Side-chain choices in a minibinder for a DUF1844 protein

The target is a DUF1844 domain-containing protein from Actinomycetota, possibly a single domain of it. Its site is mostly helical and mixes aliphatic side chains and tyrosines with polar and charged residues.

Target sequence: MPEKTPDERAMIEELERELERLKVSDLLVQTLYTISSLGYRRLDAETRDLEQARLAIEALRALAPVLHGSVPETLLRDLNQVTANMQLAYAKAVSESVGDTSDTKATDADASGDDASS

The starting minibinder, of 91 residues: MPDFPLLFIIRLSDDTVLIVYINDDKVLFYINDPNFAEYLDEIFAIIFAYIDFVYIPSAAMPPRIRRYYRRQRRRLRRLLRRRYRRLRRRR

The predicted pose of the binder on its target:
């Protein structure tokens, strides 16, 4: 194991003290905001992945209520607003994908191909 | 929206891990490499990139939430820059 300088040792000890004070709710809030950031990124047209966006919404809906009583009410309200807005953006993105499918009629072409084979 | 502490654990290689803890007053980190001072610029570049990733504003976000993300990113970058200057002076 490499030797540590006095400055590194002092920083490690301070880090250990802060970790002993760390709450699970702190980590959960951080995690939910990170999930929110990635979920919105998966709704943007250029990086869209609707299955990942749906997973982010499901995680937010399942985990945000766990924070009740553990964080300020305004933070929980903000997480709920983020989740609701993401659900609306998801629905809009899904609607755009359905419109694309209807325009292409490629689904009918696939069905026509199957019929031709039979 | 209240501020909250951040903890990152970033694997830099098979043998090297960076742990970063940030709260309102402090930026603390550990890297399991004895040449910490030689990597200071690289460590902080990675932490800056990670903060920017976590708080990426999106066009789909409500304006209030986008503003919160920008504010948090600005706050954290200020804390990181201050810590970087203190550590660099000791090199």
């Amino acid at each position: 194991m490499p030797e540590k300088t006095p400055d590194e040792r002092a920083m490690i000890e301070e880090l250990e003290r802060e970790l002993e004070r760390l709450k699970v709710s702190d980590l959960l809030v951080q995690t939910l905001y990170t999930i929110s950031s990635l979920g919105y990124r998966r709704l943007d047209a250029e990086t869209r992945d609707l299955e990942q966006a749906r997973l982010a919404i499901e995680a937010l809906r399942a985990l945000a209520p766990v924070l009740h009583g553990s964080v300020p009410e305004t933070l929980l309200r903000d997480l709920n607003q983020v989740t609701a807005n993401m659900q609306l953006a998801y629905a809009k993105a899904v609607s755009e994908s359905v419109g694309d499918t209807s325009d292409t009629k490629a689904t009918d072409a696939d069905a026509s191909g199957d019929d031709a084979s039979s | 929206m209240p501020d909250f502490p951040l903890l990152f654990i970033i694997r830099l290689s098979d043998d090297t891990v960076l742990i970063v803890y940030i709260n309102d007053d402090k930026v603390l980190f550990y890297i399991n490499d004895p040449n910490f001072a030689e990597y200071l610029d690289e460590i902080f570049a990675i932490i800056f990139a990670y903060i920017d990733f976590v708080y990426i504003p999106s066009a789909a976000m409500p304006p209030r939430i986008r503003r919160y993300y920008r504010r948090q990113r600005r706050r954290l970058r200020r804390l990181l820059r201050r810590r970087y200057r203190r550590l660099r002076r000791r090199r």

All structures and binding outcomes here are computed predictions, and none has been measured. Each design is made from the current lead, the best design so far, beginning with the starting sequence. Changed residues always belong to the binder, and their contact partners to the target.

Q: Assess whether Phe29→Ile + Phe36→Leu is likely to gain or lose affinity. Phe29, in the third strand, grazes target Met11, and Phe36, in the first helix, rests against Glu8.

A: Likely neither; predicted affinity holds, and the current lead stays. Ile29 still grazes Met11, while Leu36 has no lasting partner, so the Glu8 contact seems dispensable.

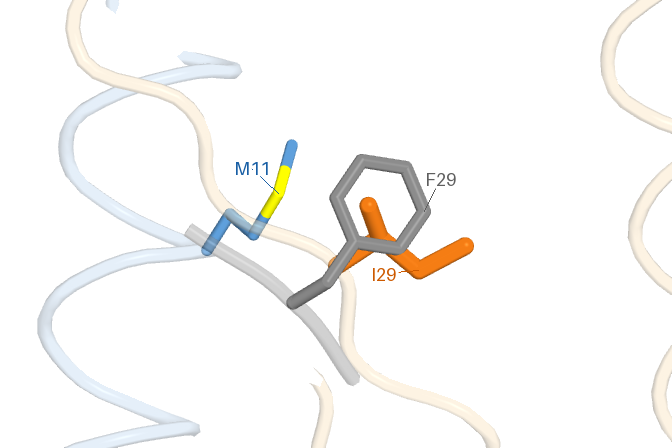
Phe29→Ile beside target Met11, with the old side chain gray, the new one orange and the target blue. Only one of the repeated predictions is pictured each time, with dashes for its possible hydrogen bonds; the discussion ignores those that don't recur across predictions.

Q: Quick sanity check on Leu7→Ser + Ser58→Gln: gain, loss, or wash? Leu7, in the first strand, nestles against target Leu19 and Leu27, and its backbone hydrogen-bonds to Gln30. Loop residue Ser58 touches Tyr40 and hydrogen-bonds to Asp44.

A: A predicted loss, so neither change is kept. The binder cannot be placed reliably. Serine is probably too small and polar to cover the target's leucines, though Gln58 may contribute.

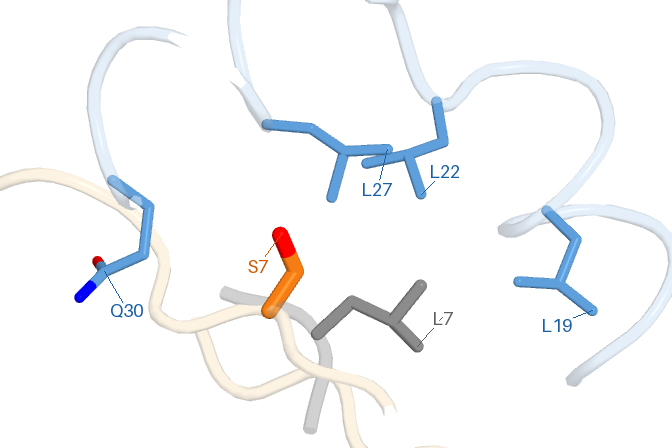
Leu7→Ser with target Leu19, Leu22, Leu27 and Gln30.

Q: Sort Val54→Ser + Arg64→Pro into one of three bins: stronger binder, weaker binder, or no change. Val54, in the first helix, makes a backbone hydrogen bond to target Ser37. Arg64, in the second, forms a salt bridge with Asp78 and a hydrogen bond with Gln81.

A: No change is predicted, and the current lead stands. Ser54 retains the backbone bond. Pro64 gives up both arginine interactions, suggesting they add little.

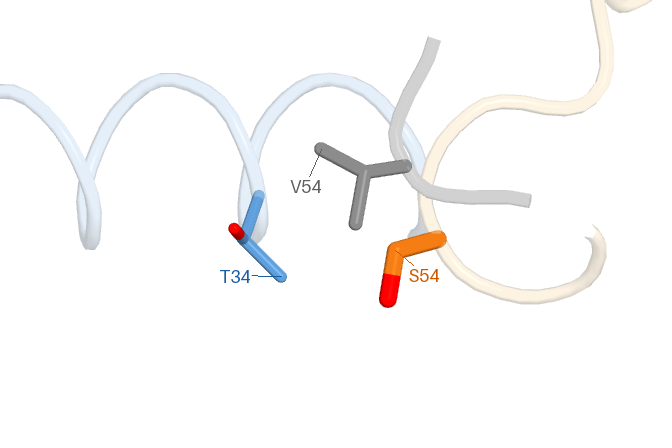
Val54→Ser beside target Thr34.

Q: State whether Pro2→Met + Leu7→Gln + Tyr68→Val + Leu87→Trp is favourable or unfavourable for binding. Loop residue Pro2 touches target Leu75, and Leu7 covers Leu19 and Leu27. Tyr68 and Leu87, in the second helix, lack stable partners.

A: Unfavourable in the prediction, and discarded. No dependable binding arrangement emerges. A polar residue at position 7 is again a suspect, but the changes cannot be separated.

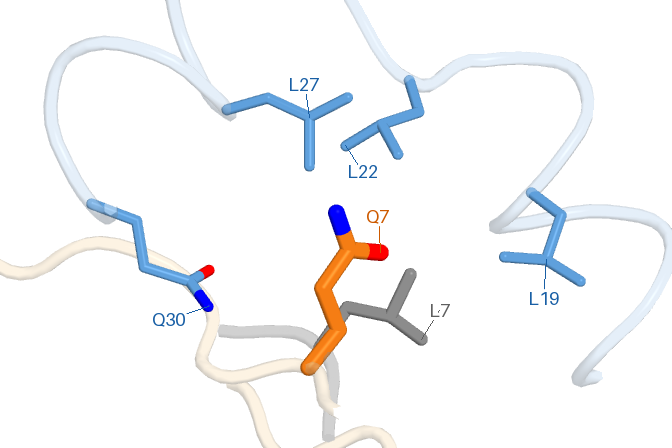
Leu7→Gln with target Leu19, Leu22, Leu27 and Gln30.

Q: Is Lys26→Arg + Ser58→Ala worth pursuing for binding? Lys26, in the third strand, forms salt bridges with target Glu14 and Glu18, while Ser58 meets Tyr40 and Asp44.

A: Not for binding; the prediction is about the same, so the current lead remains. Arg26 keeps both bridges but approaches the like-charged target Arg21. Ala58 retains only Tyr40, and a new backbone hydrogen bond from binder Ala59 to Asp44 may compensate.

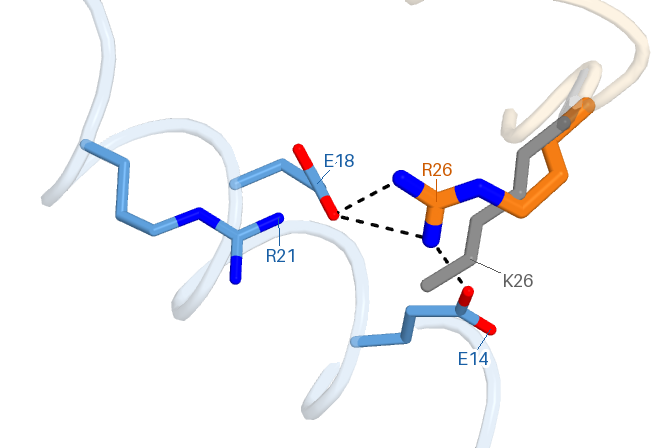
Lys26→Arg with target Glu14, Glu18 and Arg21.

Q: True or false: with Phe36→Asn + Ile65→Phe, predicted binding falls below the current lead's. Phe36 touches target Glu8, and Ile65, in the second helix, touches Val82.

A: False; it is predicted to bind better, and becomes the current lead. Asn36 has no regular partner, while Phe65 spans target Asp78, Gln81 and Val82. The ring's wider coverage is a plausible reason, though it is not tested alone.

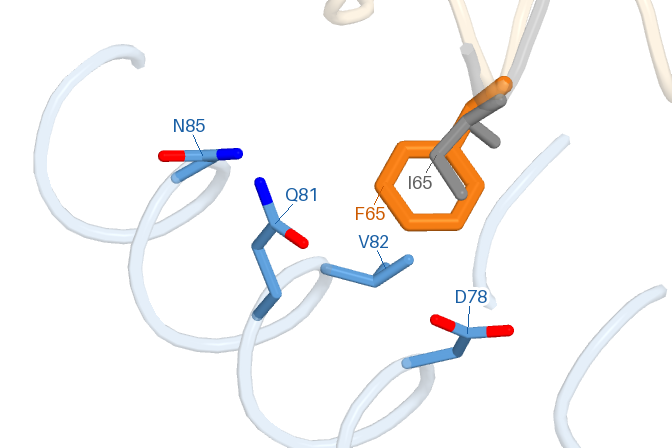
Ile65→Phe with target Asp78, Gln81, Val82 and Asn85.

Q: Assess whether Ile19→Gln + Glu38→Asp + Ile56→Tyr is likely to gain or lose affinity. Ile19, in the second strand, skims target Leu15. Glu38, in the first helix, has no stable partner, and loop residue Ile56 brushes Ser37 and Arg41.

A: Likely to lose affinity, so it is dropped. Gln19 and Asp38 behave like their predecessors, while Tyr56 leans on Arg41 and hydrogen-bonds to Asp44 and, through its backbone, Ser37. These contacts do not explain the loss; polar Gln19 might unsettle the binder's fold.

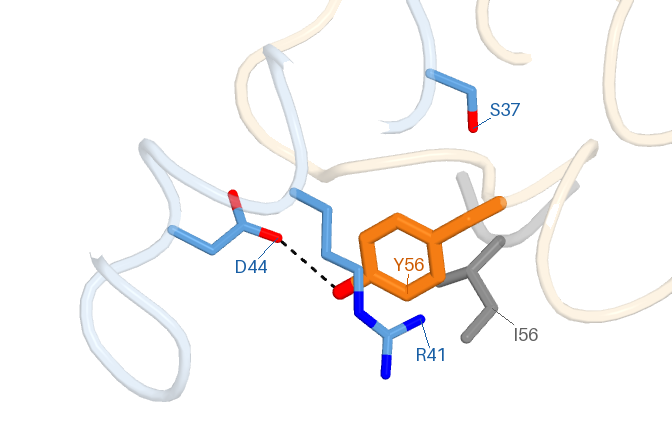
Ile56→Tyr with target Ser37, Arg41 and Asp44.

Q: Quick check on Pro5→Phe + Leu7→Ser: gain, loss, or wash? Loop residue Pro5 lies against target Leu22 and Asp26, and Leu7 against Leu19 and Leu27.

A: A predicted loss, not carried forward. Phe5 additionally reaches Leu27 and Gln30, but Ser7 keeps only its backbone bond to Gln30, and binder Phe4 leaves target Val29. A larger neighbour apparently cannot replace the hydrophobic contacts of Leu7.

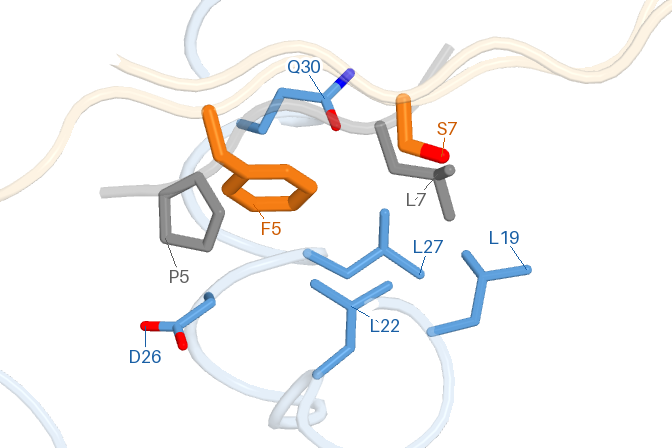
Pro5→Phe + Leu7→Ser with target Leu19, Leu22, Asp26, Leu27 and Gln30.

Q: Sort Asn23→His + Phe53→Gln: stronger binder, weaker binder, or no change? Asn23, in the second strand, grazes target Glu18. Phe53, in the first helix, rests on Leu38 and Arg41.

A: No change is expected, and the current lead stays. His23 makes no lasting contact. Gln53 trades the ring's packing for a backbone hydrogen bond to Arg41, perhaps an even exchange.

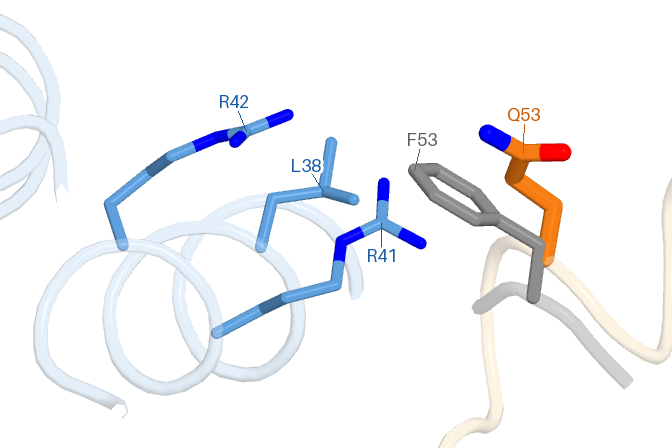
Phe53→Gln with target Leu38, Arg41 and Arg42.

Q: State whether Phe4→Tyr + Ser58→Asn + Arg64→Phe + Tyr69→Phe is favourable or unfavourable. Loop residue Phe4 touches target Val29 and Gln30, Ser58 meets Tyr40 and Asp44, and Arg64 pairs with Asp78 and Gln81. Tyr69, in the second helix, touches Tyr33 and Ser37 and hydrogen-bonds to the Tyr33 backbone.

A: Favourable in the prediction, and all four enter the current lead. Tyr4 contacts Asp26, Val29 and Leu75, Asn58 keeps serine's partners, and Phe69 loses only the hydrogen bond. Phe64 covers Asp78, Gln81 and Val82, while binder Phe65 exchanges Asp78 for Ser36. Adjacent rings may bury this target helix better than a salt bridge does, but no single change can claim the gain.

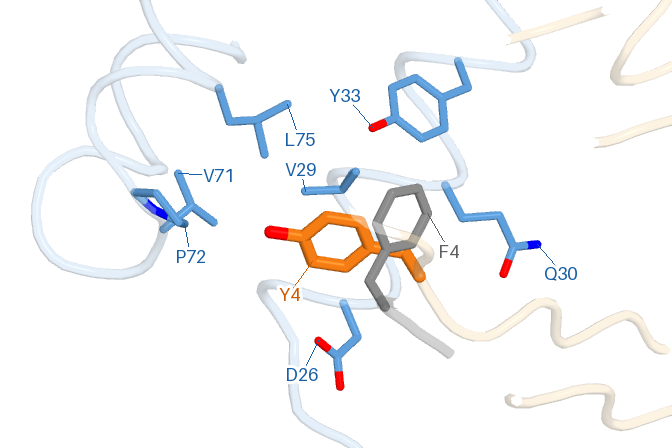
Phe4→Tyr with target Asp26, Val29, Gln30, Tyr33 and Leu75.

Q: Is Phe29→Asp + Phe64→Tyr worth pursuing? Phe29 now sits against target Met11, and Phe64 against Asp78, Gln81 and Val82.

A: No, predicted binding is far worse, and the modelled complex is too uncertain to read. A charge in place of a hydrophobic strand residue may disrupt the fold, although the added hydroxyl at 64 could also matter.

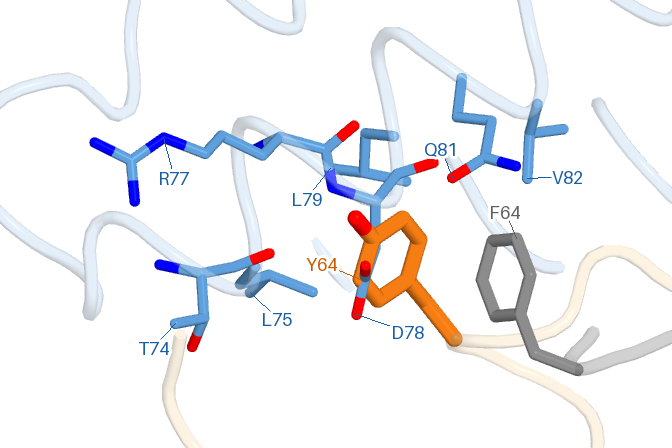
Phe64→Tyr laid onto the earlier design's pose, near target Asp78, Gln81 and Val82.

Q: True or false: with Phe29→Asn + Phe64→Gly, predicted binding falls below the current lead's. The same rings are replaced, one on target Met11 and the other on Asp78, Gln81 and Val82.

A: True, it is predicted to bind far less well, and is rejected. It finds no reliable placement. Glycine removes the ring and may loosen the helix. Yet position 64 tolerates proline in an earlier design, and 29 tolerates isoleucine, making polarity at 29 a plausible shared cause.

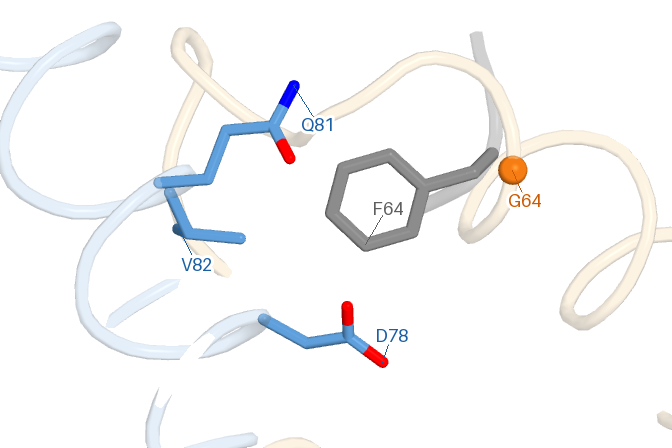
Phe64→Gly laid onto the earlier design's pose, with target Asp78, Gln81 and Val82.

Q: Assess whether Leu6→His + Tyr21→Ala + Pro34→Ala + Tyr68→Arg is likely to gain or lose affinity. In the strands, Leu6 touches target Gln30, and Tyr21 covers Leu15 and hydrogen-bonds to Glu18. Loop residue Pro34 lacks a stable partner, and Tyr68 now touches Tyr33.

A: Likely to lose affinity, so it is set aside. His6 only brushes Gln30, neither alanine engages the target, and binder Met1 loses Tyr33 and Asp78. Arg68 hydrogen-bonds to Tyr33 and pairs with Asp78, which seemingly cannot repay the lost packing.

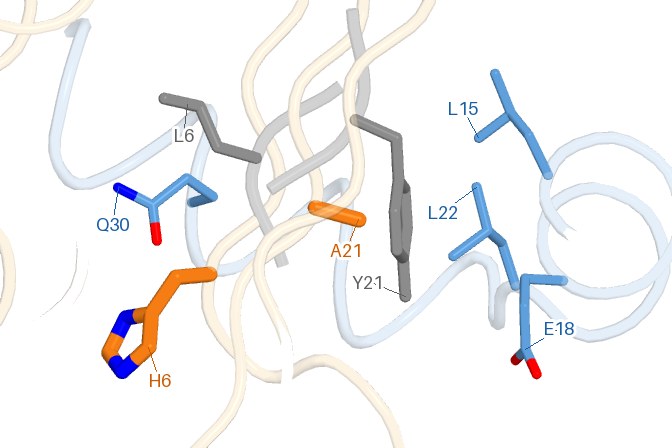
Tyr21→Ala + Leu6→His with target Leu15, Glu18, Leu22 and Gln30.

Q: Quick check on Tyr4→Phe + Tyr55→Phe + Asn58→Thr + Phe64→His: gain, loss, or wash? Tyr4 meets target Asp26, Val29 and Leu75, and loop residue Tyr55 grazes Tyr33. Asn58 holds Tyr40 and Asp44, and Phe64 covers Asp78, Gln81 and Val82.

A: A predicted loss, leaving the current lead in place. Phe4 touches Val29 and Tyr33, Phe55 disengages, Thr58 shifts to Arg41, and His64 merely skims Asp78. Reduced coverage at 64 and the missing Asp44 bond may both contribute.

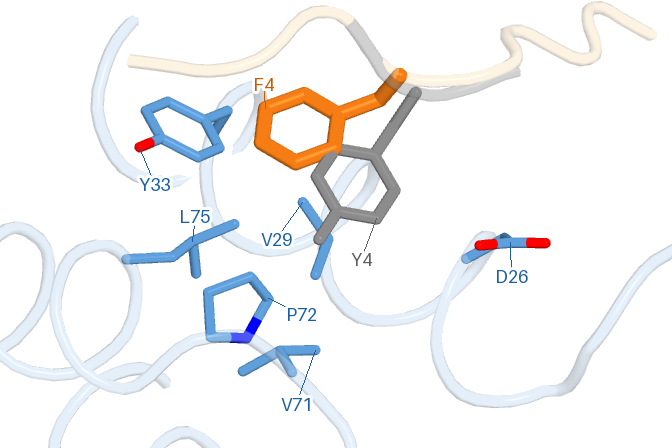
Tyr4→Phe with target Asp26, Val29, Tyr33 and Leu75.

Q: Sort Leu6→Gln + Asn58→Thr + Phe64→His + Arg90→Leu: stronger binder, weaker binder, or no change? Leu6 touches target Gln30, Asn58 and Phe64 have the partners just described, and Arg90, late in the second helix, forms a salt bridge with Asp7.

A: A weaker binder is predicted, and it is not kept. Gln6, Thr58 and Leu90 make only glancing contacts, while His64 hydrogen-bonds to Asp78. Thr58 and His64 recur from the previous design, which casts suspicion on them without separating them.

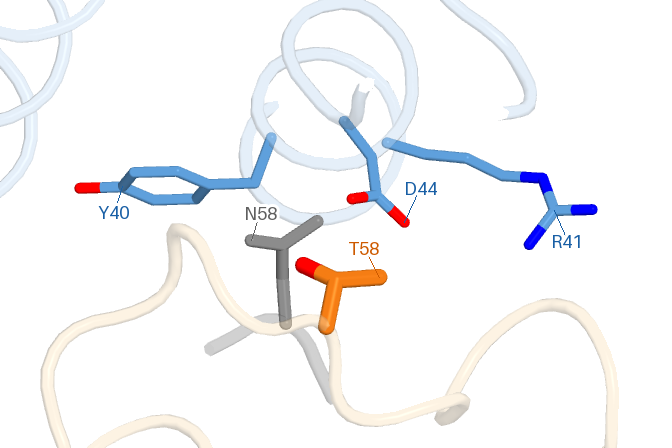
Asn58→Thr with target Tyr40, Arg41 and Asp44.

Q: State whether Val27→Pro + Leu28→Lys is favourable or unfavourable. In the third strand, Val27 grazes target Met11, and Leu28 fits against Met11, Glu14 and Leu15.

A: Strongly unfavourable in the prediction, and discarded. No trustworthy complex emerges. Proline may break the strand's hydrogen bonding, and lysine probably brings a charge onto a largely hydrophobic patch.

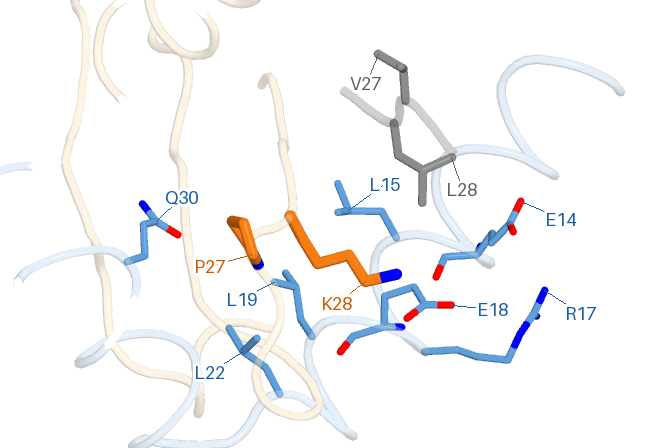
Leu28→Lys + Val27→Pro laid onto the earlier design's pose, near target Glu14, Leu15 and Glu18.

Q: Is Ala60→Leu + Tyr68→Phe + Arg90→Leu worth pursuing? Loop residue Ala60 touches target Tyr40, Tyr68 rests on Tyr33, and Arg90 pairs with Asp7.

A: Yes, it is predicted to bind better, and becomes the current lead. Leu60 reaches Leu43 as well as Tyr40, Phe68 keeps Tyr33, and Leu90 lets go of the target. Binder Met1 gains Leu79 and binder Pro2 gains Tyr33 and Leu75, while binder Phe65 and Phe69 leave Tyr33. Added hydrophobic burial plausibly outweighs the lost salt bridge.

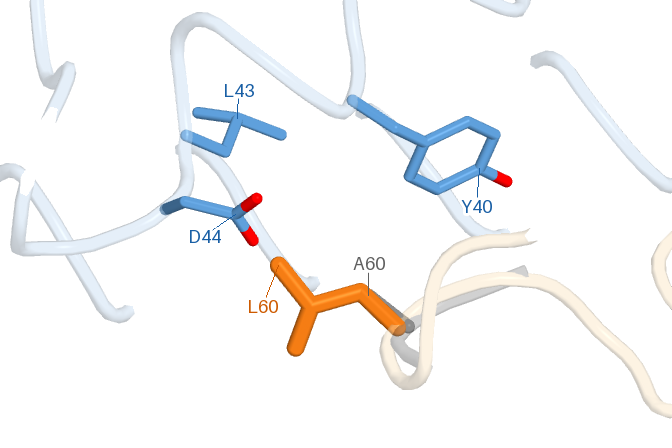
Ala60→Leu with target Tyr40, Leu43 and Asp44.

Q: True or false: with Leu6→Gln + Ala37→Leu, predicted binding falls below the current lead's. Leu6 lies against target Gln30, and Ala37, in the first helix, brushes Glu8.

A: True, it is expected to bind less well, so the current lead stands. Gln6 only skims Gln30, Leu37 has no lasting partner, and binder Met1, Pro2 and Tyr55 lose interactions. Every design with a polar residue at 6 fares worse, suggesting leucine helps seat this region, though it never changes alone.

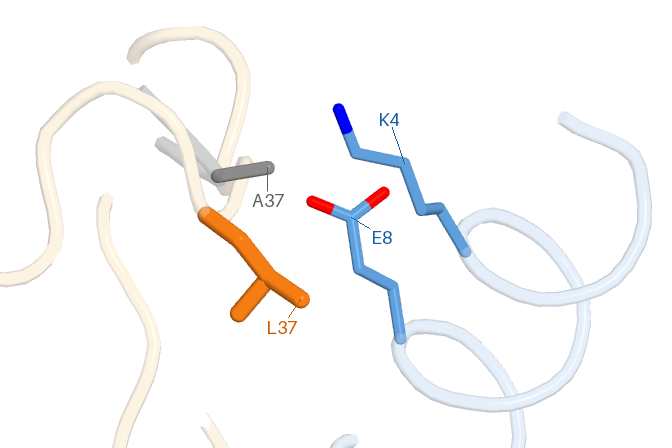
Ala37→Leu with target Lys4 and Glu8.

The best design overall carries Phe4→Tyr + Phe36→Asn + Ser58→Asn + Ala60→Leu + Arg64→Phe + Ile65→Phe + Tyr68→Phe + Tyr69→Phe + Arg90→Leu. Its predicted binding is far better than the starting design's, and its interface is modelled with confidence.

Final sequence: MPDYPLLFIIRLSDDTVLIVYINDDKVLFYINDPNNAEYLDEIFAIIFAYIDFVYIPNALMPPFFRRFFRRQRRRLRRLLRRRYRRLRRLR

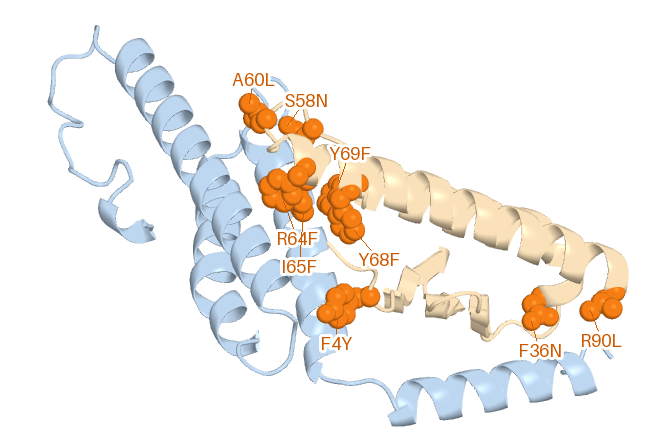
The final complex, with the target pale blue, the binder pale orange and side chains that differ from the start as orange spheres.

The predictions favour broad hydrophobic coverage of this target's helices, though each position's role is inferred from combined changes. In the binder's strands, that means leucine at 6 against target Gln30, at 7 against Leu19 and Leu27, and at 28 against Met11 and Leu15, with a hydrophobic residue at 29. Alongside, binder Tyr21 and a positive charge at 26 engage the target's glutamates.

In the second helix, they favour phenylalanines at 64 and 65 around target Val82, and rings at 68 and 69 by Tyr33 and Ser37. In the loops, they favour tyrosine at 4 reaching target Leu75, asparagine at 58 bonding to Asp44, and leucine at 60 over Tyr40 and Leu43. Salt bridges from binder positions 64 and 90 appear expendable. The predictions argue against polar residues at 6, 7 and 29, proline with lysine at 27 and 28, and threonine with histidine at 58 and 64.